Design review of an antibody Fv against a maltose acetyltransferase domain-containing protein

The surface at issue, on a maltose acetyltransferase domain-containing protein, was a stretch of helices and neighbouring loops. All structures and binding outcomes here were computed, and none came from an assay.

Target sequence: MKEIEKMKAGLEYSYDDEVISMFKLKAIKNSTRFNAIDDSDFEKQYEVLCEILGSVGTNVMMCKRFSFDNGKNIFIGNNFTGNYNLTILDIKEVYIGDNVMIGPNTLIQQLIIH

Starting Fv: VH: EVKLHQSGAELVNPGASVKISCKAPGYDDDDYEFEWVKQRPGHGLEWIGEIDPLDGETNYNEKFKDKATFTADTSSNTAYMQLSSLTSDDSAVYYCAKMKGKYWGQGTTVTVSS VL: DIELTQSPSSMYASLGERVTITCKASQDVGNSVNWFQQKPGKSPKTLIYHVHLLKDGVPSRFSGSGSGQDYSLIISSLEFEDMGIYYCLQFSKGSWTFGGGTKLELK

A model of the two together, with the target as the first chain:
């Protein structure tokens, strides 16, 4: 079983695998890209969220510093506010519904232990 | 500005195969799937499927799973679609797209001679 | 399978007229809807992505709205160069579907 397949299945996997390394680097680049946007540029922040997340509803705000393992496994509904320093470890899919507010310094973890 | 460049028009015999390329010019969120789309008069637009350039994972529309084969070359930022066992029904314009359809290629016309 | 029903299939409109094209999804597709224009013999040109976002270089007379299952493309004041075929596209569940298209012709 390839390391990327182990990771997607929630199994133990090696961080030294070439494909896993590229996967992590991509997530770091996207997180850096979002967190580099001017705090007052809400339109650009929303545009970038739509590009890096799996899905994003309307009226969505995410404060800096936003961190994640993938981005594409995060699905956010309508009327969402993520406060400062939200971390979502989206190795597996993370679904957030409508009308959700998440307080600062929150960790959402999606790990499967056998 | 991001522009996808596809390979040129093809005139091919029935029963043959053709391979179409789609080159992305190396933009920052290159983890997005390459999407493939078929367009014929009277049949509208049809999604053929997608390939993830990072891990090579493919997702085919069931209608095309025995017709199309996707590959990708990460080092050149290029995706390929091979169409096999060509018939007149395969004569169409084929498009690639990225970032969930934010960007489109210029199209590749495939003509299967009768 | 998620179906997109696009209305109308064709229309005539006058210069300066407000034009509304609709796209109804068979189920909730959230923010995963794009609108593109295609002129004869040309490739698709994305106008609106993720329901509301205007692509760079697209005139501000174009806008998008909607949520859930009902989406609209709006041209606030029709210009001559806006003639062509308009399509909606959804990608919410890992596969794409397209609307049937709307042919926009000058009256």
């Amino acid at each position: 079983m390839k390391e990327i397949e182990k990771m997607k299945a929630g199994l133990e996997y090696s961080y030294d695998d070439e494909v896993i390394s590229m996967f992590k680097l991509k997530a770091i680049k996207n997180s850096t890209r979002f967190n580099a946007i001017d705090d007052s540029d809400f339109e650009k922040q929303y545009e970038v969220l739509c590009e890096i997340l799996g899905s994003v509803g309307t009226n969505v705000m995410m404060c800096k510093r936003f961190s994640f393992d993938n981005g594409k496994n995060i699905f956010i509904g309508n009327n969402f506010t993520g406060n400062y320093n939200l971390t979502i470890l989206d190795i597996k899919e993370v679904y957030i519904g409508d009308n959700v507010m998440i307080g600062p310094n929150t960790l959402i973890q999606q790990l499967i232990i056998h | 500005e991001v522009k996808l460049h596809q390979s040129g028009a093809e005139l091919v015999n029935p029963g043959a195969s053709v391979k179409i390329s789609c080159k992305a010019p190396g933009y920052d969120d290159d983890d997005y799937e390459f999407e493939w789309v078929k367009q014929r008069p009277g049949h509208g637009l049809e999604w053929i499927g997608e390939i993830d350039p990072l891990d090579g994972e493919t997702n085919y529309n069931e209608k095309f799973k025995d017709k199309a084969t996707f590959t990708a070359d990460t080092s050149s930022n290029t995706a390929y679609m091979q169409l096999s066992s060509l018939t007149s029904d395969d004569s169409a314009v084929y498009y690639c797209a990225k970032m969930k359809g934010k960007y489109w290629g210029q199209g590749t016309t495939v003509t299967v001679s009768s | 399978d998620i179906e997109l029903t696009q209305s109308p299939s064709s229309m005539y409109a006058s210069l300066g007229e407000r034009v509304t094209i609709t796209c109804k999804a068979s189920q909730d597709v959230g923010n995963s809807v794009n609108w593109f224009q295609q002129k004869p013999g040309k490739s698709p040109k994305t106008l609106i992505y993720h329901v509301h976002l205007l692509k760079d270089g697209v005139p501000s007379r174009f806008s998008g709205s909607g949520s859930g299952q009902d989406y609209s493309l709006i041209i606030s004041s029709l210009e001559f160069e806006d003639m062509g075929i308009y399509y909606c596209l959804q990608f919410s569940k890992g596969s794409w579907t397209f609307g049937g298209g709307t042919k926009l012709e000058l009256k």

H: and L: mark the binder's heavy and light chains, each numbered sequentially, and unprefixed residues belong to the target. Each mutant was built on the incumbent, the best design up to then, and compared with it. The starting Fv had no reliable pose, so its contacts were unknown.

The first mutant combined H:Lys102Leu in CDR-H3 with L:Ser32Arg in CDR-L1. Following these mutations, the binder was predicted to bind less tightly, and both were dropped. No dependable pose emerged to explain why.

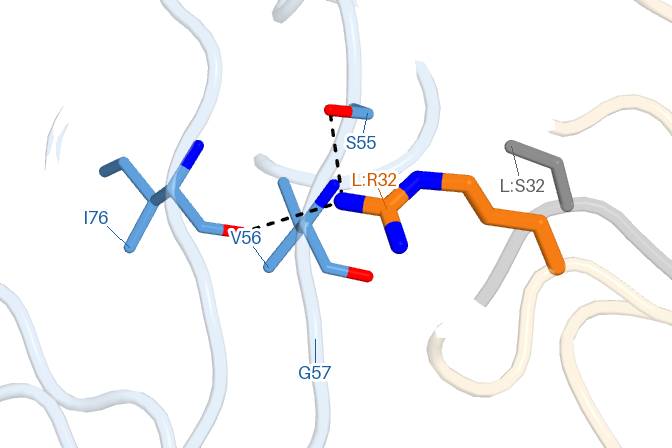
L:Ser32Arg near target Ser55, Val56 and Gly57, with the old side chain gray, the new one orange and target residues blue. Only one of the repeated predictions is pictured each time, with dashes for its possible hydrogen bonds; the text follows the consensus of the predictions, so the two can differ.

H:Asp55Met in CDR-H2 came with L:Asn31Leu in CDR-L1. Carrying them, the binder was expected to attach about as firmly as before. The two hydrophobic replacements left the pose unsettled and were not kept.

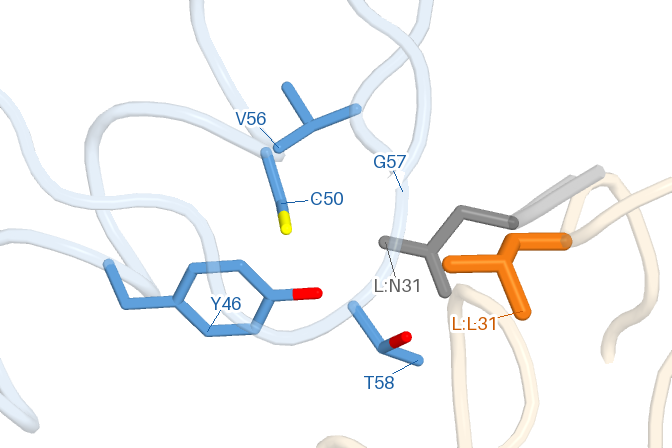
L:Asn31Leu near target Tyr46, Cys50 and Val56.

H:Asp28Thr in CDR-H1 was paired with L:Asn31Gly. The modelled grip stayed much as it was. The pose remained uncertain, and the incumbent stood.

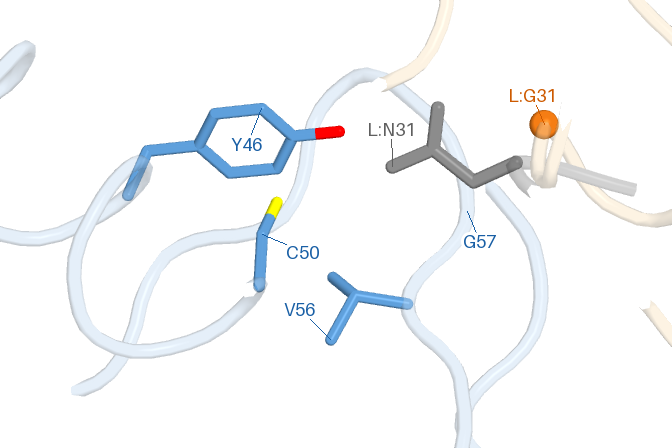
L:Asn31Gly near target Tyr46, Cys50 and Val56.

L:Asn31Glu was tried alone. Adding it made predicted binding weaker, and it was discarded. The added charge may have been unwelcome, but there was no trustworthy pose to check this against.

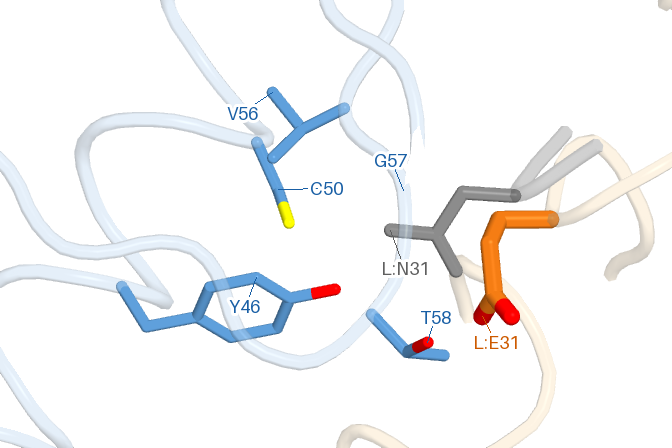
L:Asn31Glu near target Cys50, Val56 and Thr58.

H:Tyr32Lys in CDR-H1 accompanied H:Leu54Ser in CDR-H2. This mutant was expected to bind about as avidly as the incumbent. It too lacked a settled pose and was set aside.

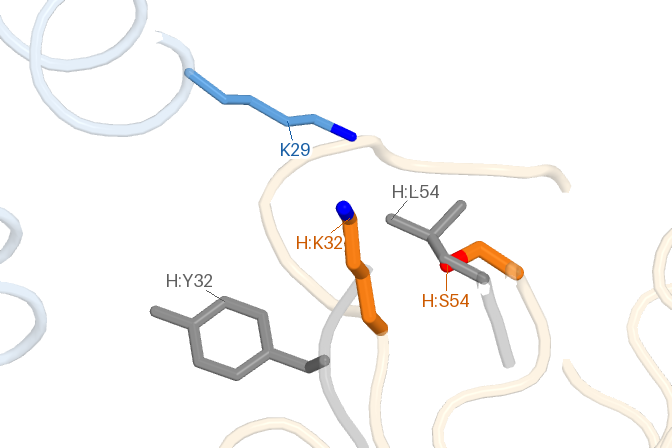
H:Tyr32Lys and H:Leu54Ser with target Lys29, the old binder laid onto the new pose.

H:Lys102Ala cut the CDR-H3 lysine back to a methyl group. The binder was then predicted to bind less tightly, so the lysine stayed. No contacts could be assigned, but both mutants lacking it had fared worse, suggesting that its charge or reach mattered.

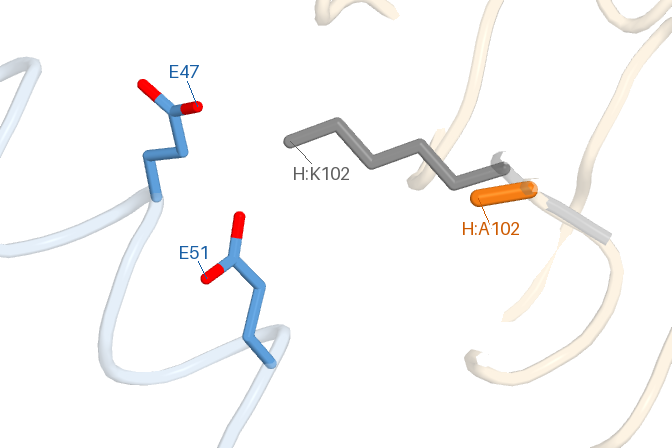
H:Lys102Ala near target Glu47 and Glu51.

H:Tyr32Asn was combined with L:His52Ile in CDR-L2. Computed attachment was about equally firm. The pose was still unresolved, and neither mutation was retained.

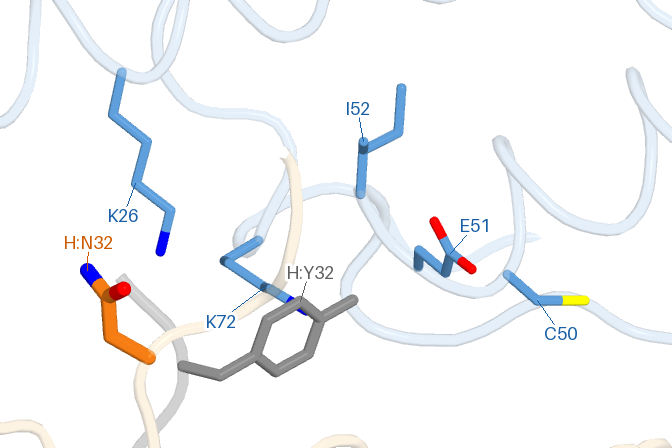
H:Tyr32Asn near target Lys26, Glu51 and Lys72.

H:Asp30Tyr replaced one of a run of aspartates in CDR-H1. The predicted grip tightened, and this mutant became the incumbent. A credible pose appeared, with the tyrosine resting against Arg33. An aromatic ring can lie along an arginine side chain, though shedding a charge from so acidic a loop may also have helped.

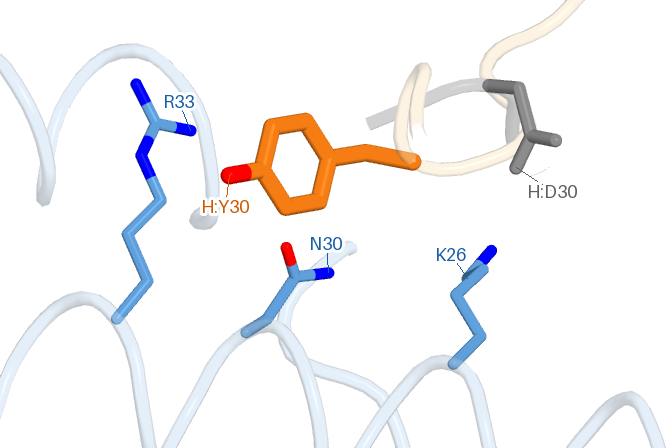
H:Asp30Tyr near target Lys26, Asn30 and Arg33.

H:Tyr27Arg and H:Tyr32Phe both altered CDR-H1. H:Tyr27 had lain against Leu25 and Lys29, while H:Tyr32 had contacted Glu51 and Lys72 and hydrogen-bonded to the backbone of Glu51 and Ile52. The pair made little difference to predicted binding and was dropped. The arginine only grazed Met22 and Lys29, and the phenylalanine kept contact with Glu51 but had no hydroxyl for hydrogen bonding. Apparently the lost contacts contributed little.

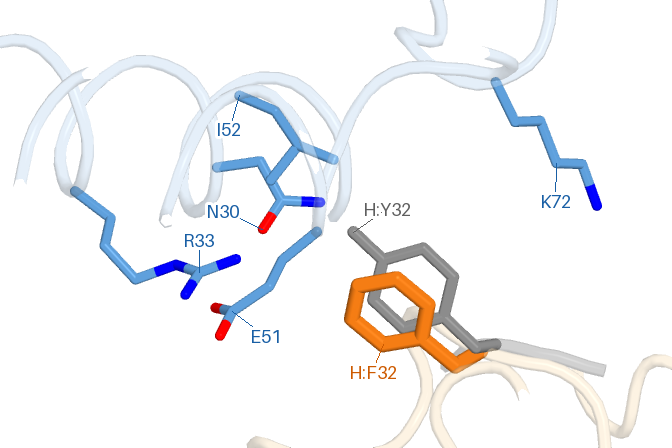
H:Tyr32Phe near target Glu51, Ile52 and Lys72.

H:Asp55Ile and H:Glu57Val replaced CDR-H2 acids that had each formed a salt bridge with Lys8. The mutant was expected to bind about as avidly as the incumbent, which remained. In a shifted pose, the isoleucine met Met22 and Phe23, the valine found no lasting partner, and H:Glu33 and H:Asp52 paired with Lys26. These gains plausibly offset losing the Lys8 bridges and the packing of H:Tyr27, H:Leu54 and H:Thr74.

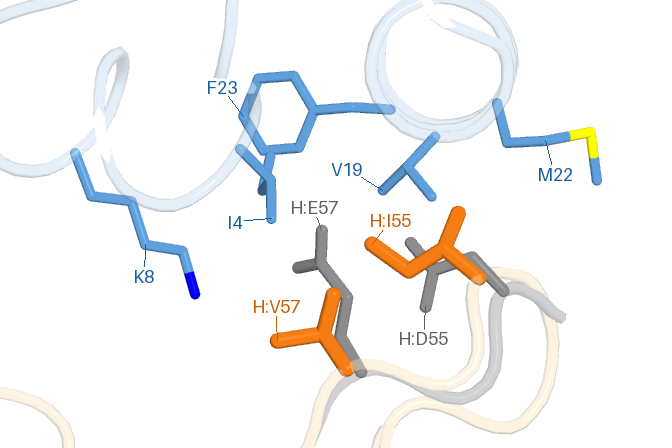
H:Asp55Ile and H:Glu57Val near target Lys8, Met22 and Phe23, the old binder laid onto the new pose.

H:Tyr32Phe returned with H:Glu57Lys, altering the tyrosine beside Glu51 and the glutamate paired with Lys8. Predicted binding was about as tight as before, and neither was adopted. The phenylalanine lay against Glu51 and Ile52, the lysine made no stable contact, and H:Tyr27 left Lys29. The tyrosine hydroxyl and this salt bridge both seemed dispensable here.

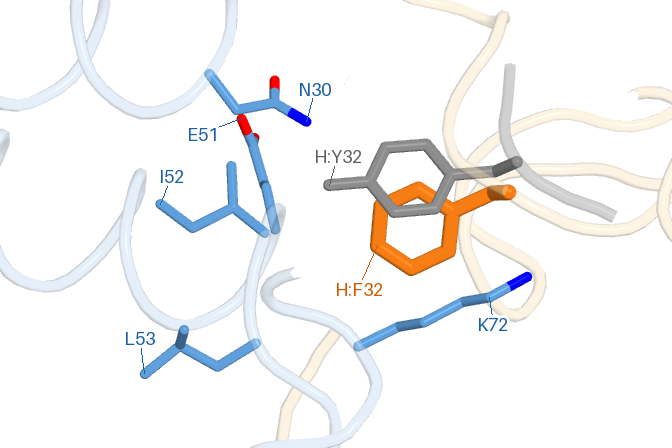
H:Tyr32Phe near target Glu51, Ile52 and Lys72.

H:Leu54Ile came with L:His50Tyr in CDR-L2. The leucine had touched Met22 and Phe23, and the histidine Cys50. Carrying both, the binder was predicted to attach more firmly, and it became the incumbent. The isoleucine extended its contacts to Lys26, and the tyrosine added a hydrogen bond to the Cys50 backbone, although H:Tyr27 lost Lys29. Either closer packing or the new bond could have been responsible.

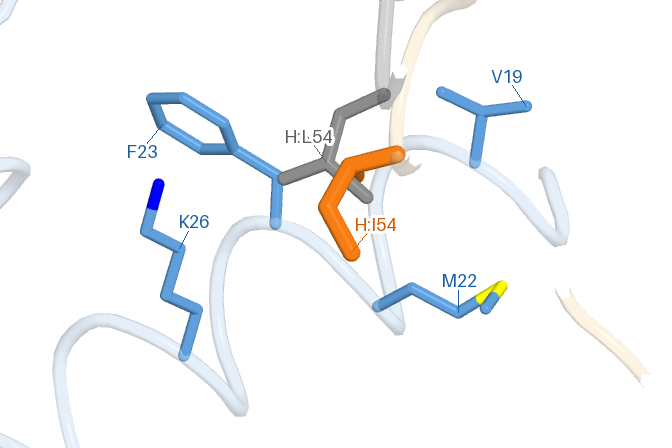
H:Leu54Ile near target Met22, Phe23 and Lys26.

H:Asp29Phe in CDR-H1 and L:Phe91Tyr in CDR-L3 changed residues with no persistent target contact. The modelled grip loosened greatly, and the mutant was rejected. The pose itself became unreliable. The earlier contacts did not explain this, though either mutation might have disturbed a loop's shape.

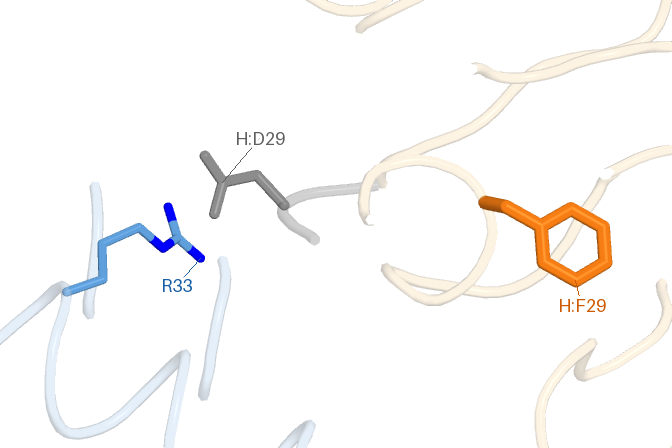
H:Asp29Phe near target Arg33, the mutant laid onto the earlier design's pose.

H:Ile54Phe was paired with H:Met99Glu in CDR-H3. The isoleucine had contacted Met22, Phe23 and Lys26, and the methionine Glu51. Adding these made predicted binding weaker, so both were dropped. The pose moved, the phenylalanine exchanged Phe23 for Leu25, and the new glutamate sat close to Glu51. Salt bridges from H:Asp55 to Lys8 and H:Lys102 to Glu51 disappeared, while H:Asp52 gained one with Lys26. Repulsion between the glutamates was a likely cost, though the bulkier ring could have contributed.

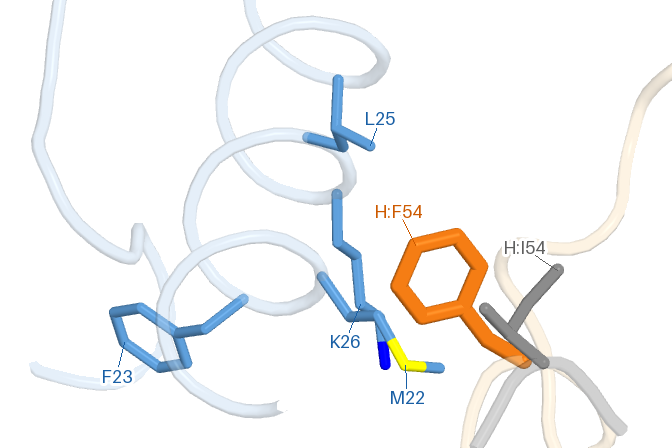
H:Ile54Phe near target Met22, Phe23, Leu25 and Lys26, the old binder laid onto the new pose.

H:Asp55Ile was tried again, with L:Ser32Asn. The aspartate had touched Ile4 and formed a salt bridge with Lys8, while the serine had no regular partner. This mutant was expected to bind more avidly and became the incumbent. The isoleucine settled on Met22 and Phe23, and the asparagine hydrogen-bonded to the Gly54 backbone. As the pose shifted, H:Asp52 paired with Lys26, and H:Tyr32 and L:Tyr50 made new contacts with Glu51, while H:Ile54 left Phe23, H:Thr74 left Met22 and H:Lys102 left Glu51. Isoleucine probably suited the hydrophobic patch, but its earlier appearance had brought no net gain, so it could not take sole credit.

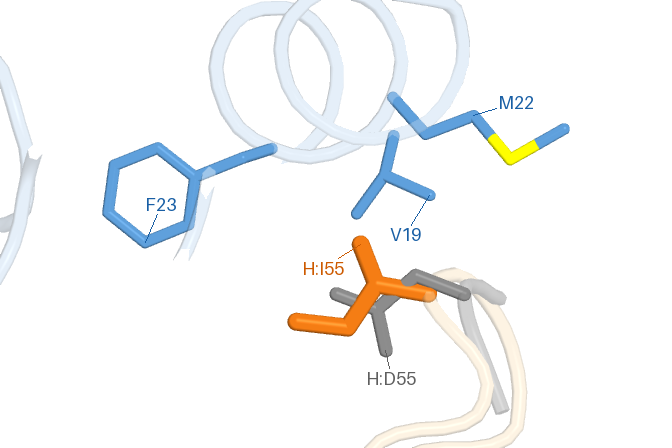
H:Asp55Ile near target Val19, Met22 and Phe23, the old binder laid onto the new pose.

H:Tyr30Gly and H:Tyr32Thr removed two rings from CDR-H1. H:Tyr30 had rested on Arg33, and H:Tyr32 had hydrogen-bonded to Arg33 and Glu51 and leaned on the latter. Following these mutations, the binder was predicted to bind more tightly, and both were kept. The glycine only brushed Arg33 and Glu51, and the threonine Lys26, but the backbone of H:Asp29 now hydrogen-bonded to Arg33. A slimmer, more flexible loop may have fitted better. Since both tyrosine and glycine featured in gains at H:30, being rid of the original aspartate may have mattered more than the ring.

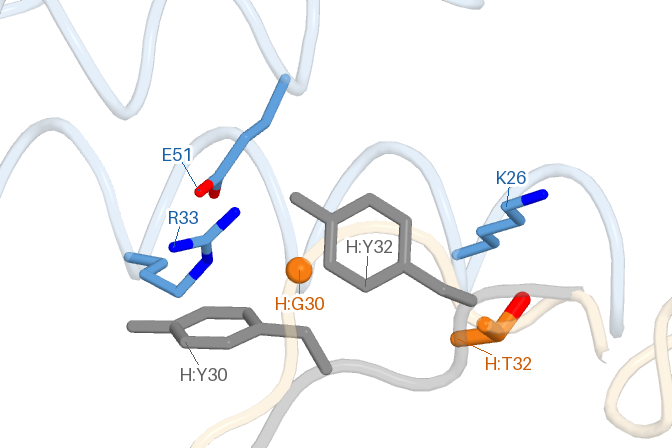
H:Tyr30Gly and H:Tyr32Thr near target Lys26, Arg33 and Glu51, the old binder laid onto the new pose.

L:Tyr49His changed a framework residue that had lain against Glu47 and hydrogen-bonded to it. The binder was predicted to attach less firmly, so the tyrosine stayed. The histidine preserved both interactions, and H:Lys102 gained a salt bridge with Glu51, but L:His52 lost its hydrogen bond to Tyr46. The larger ring may have helped position CDR-L2.

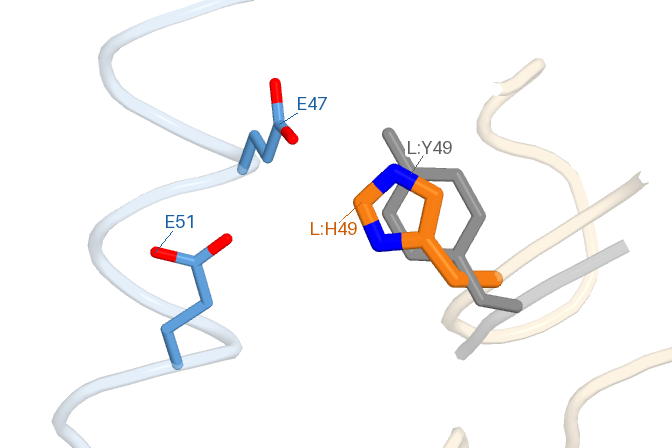
L:Tyr49His near target Glu47 and Glu51.

The best design therefore carried H:Asp30Gly, H:Tyr32Thr, H:Leu54Ile, H:Asp55Ile, L:Ser32Asn and L:His50Tyr. It was predicted to bind far better than the starting Fv, with a confidently modelled interface.

Final Fv: VH: EVKLHQSGAELVNPGASVKISCKAPGYDDGDTEFEWVKQRPGHGLEWIGEIDPIIGETNYNEKFKDKATFTADTSSNTAYMQLSSLTSDDSAVYYCAKMKGKYWGQGTTVTVSS VL: DIELTQSPSSMYASLGERVTITCKASQDVGNNVNWFQQKPGKSPKTLIYYVHLLKDGVPSRFSGSGSGQDYSLIISSLEFEDMGIYYCLQFSKGSWTFGGGTKLELK

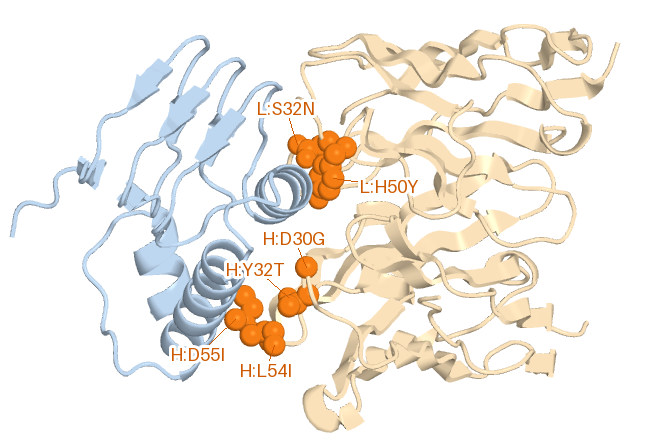
The whole final complex, with the target pale blue, the binder pale orange and side chains that differ from the start as orange spheres.

Taken together, the predictions favored a binder that covered the hydrophobic patch and matched the charges around it. On the heavy chain, that meant a branched hydrophobic residue at H:55 against Met22 and Phe23, acids at H:33 and H:52 for Lys26, and small residues at H:30 and H:32, with the H:Asp29 backbone bonding to Arg33. H:Glu57 paired with Lys8, though it had seemed replaceable earlier. The target's acidic side suited uncharged H:Met99 against Glu51 and positive H:Lys102 against Glu47.

On the light chain, the models favored aromatic and hydrophobic cover: L:Tyr49 on Glu47, L:Tyr50 on Cys50 and Glu51, L:His52 bonded to Tyr46, and L:Leu53 on Tyr46 and Glu47. Neutral asparagines at L:31 and L:32 bonded to the loop backbone at Val56 and Gly54. The predictions argued against alanine at H:102, glutamate at L:31 and histidine at L:49. With less certainty, because these came in paired mutations, they also disfavored an acid facing Glu51 and, above all, H:Asp29Phe with L:Phe91Tyr.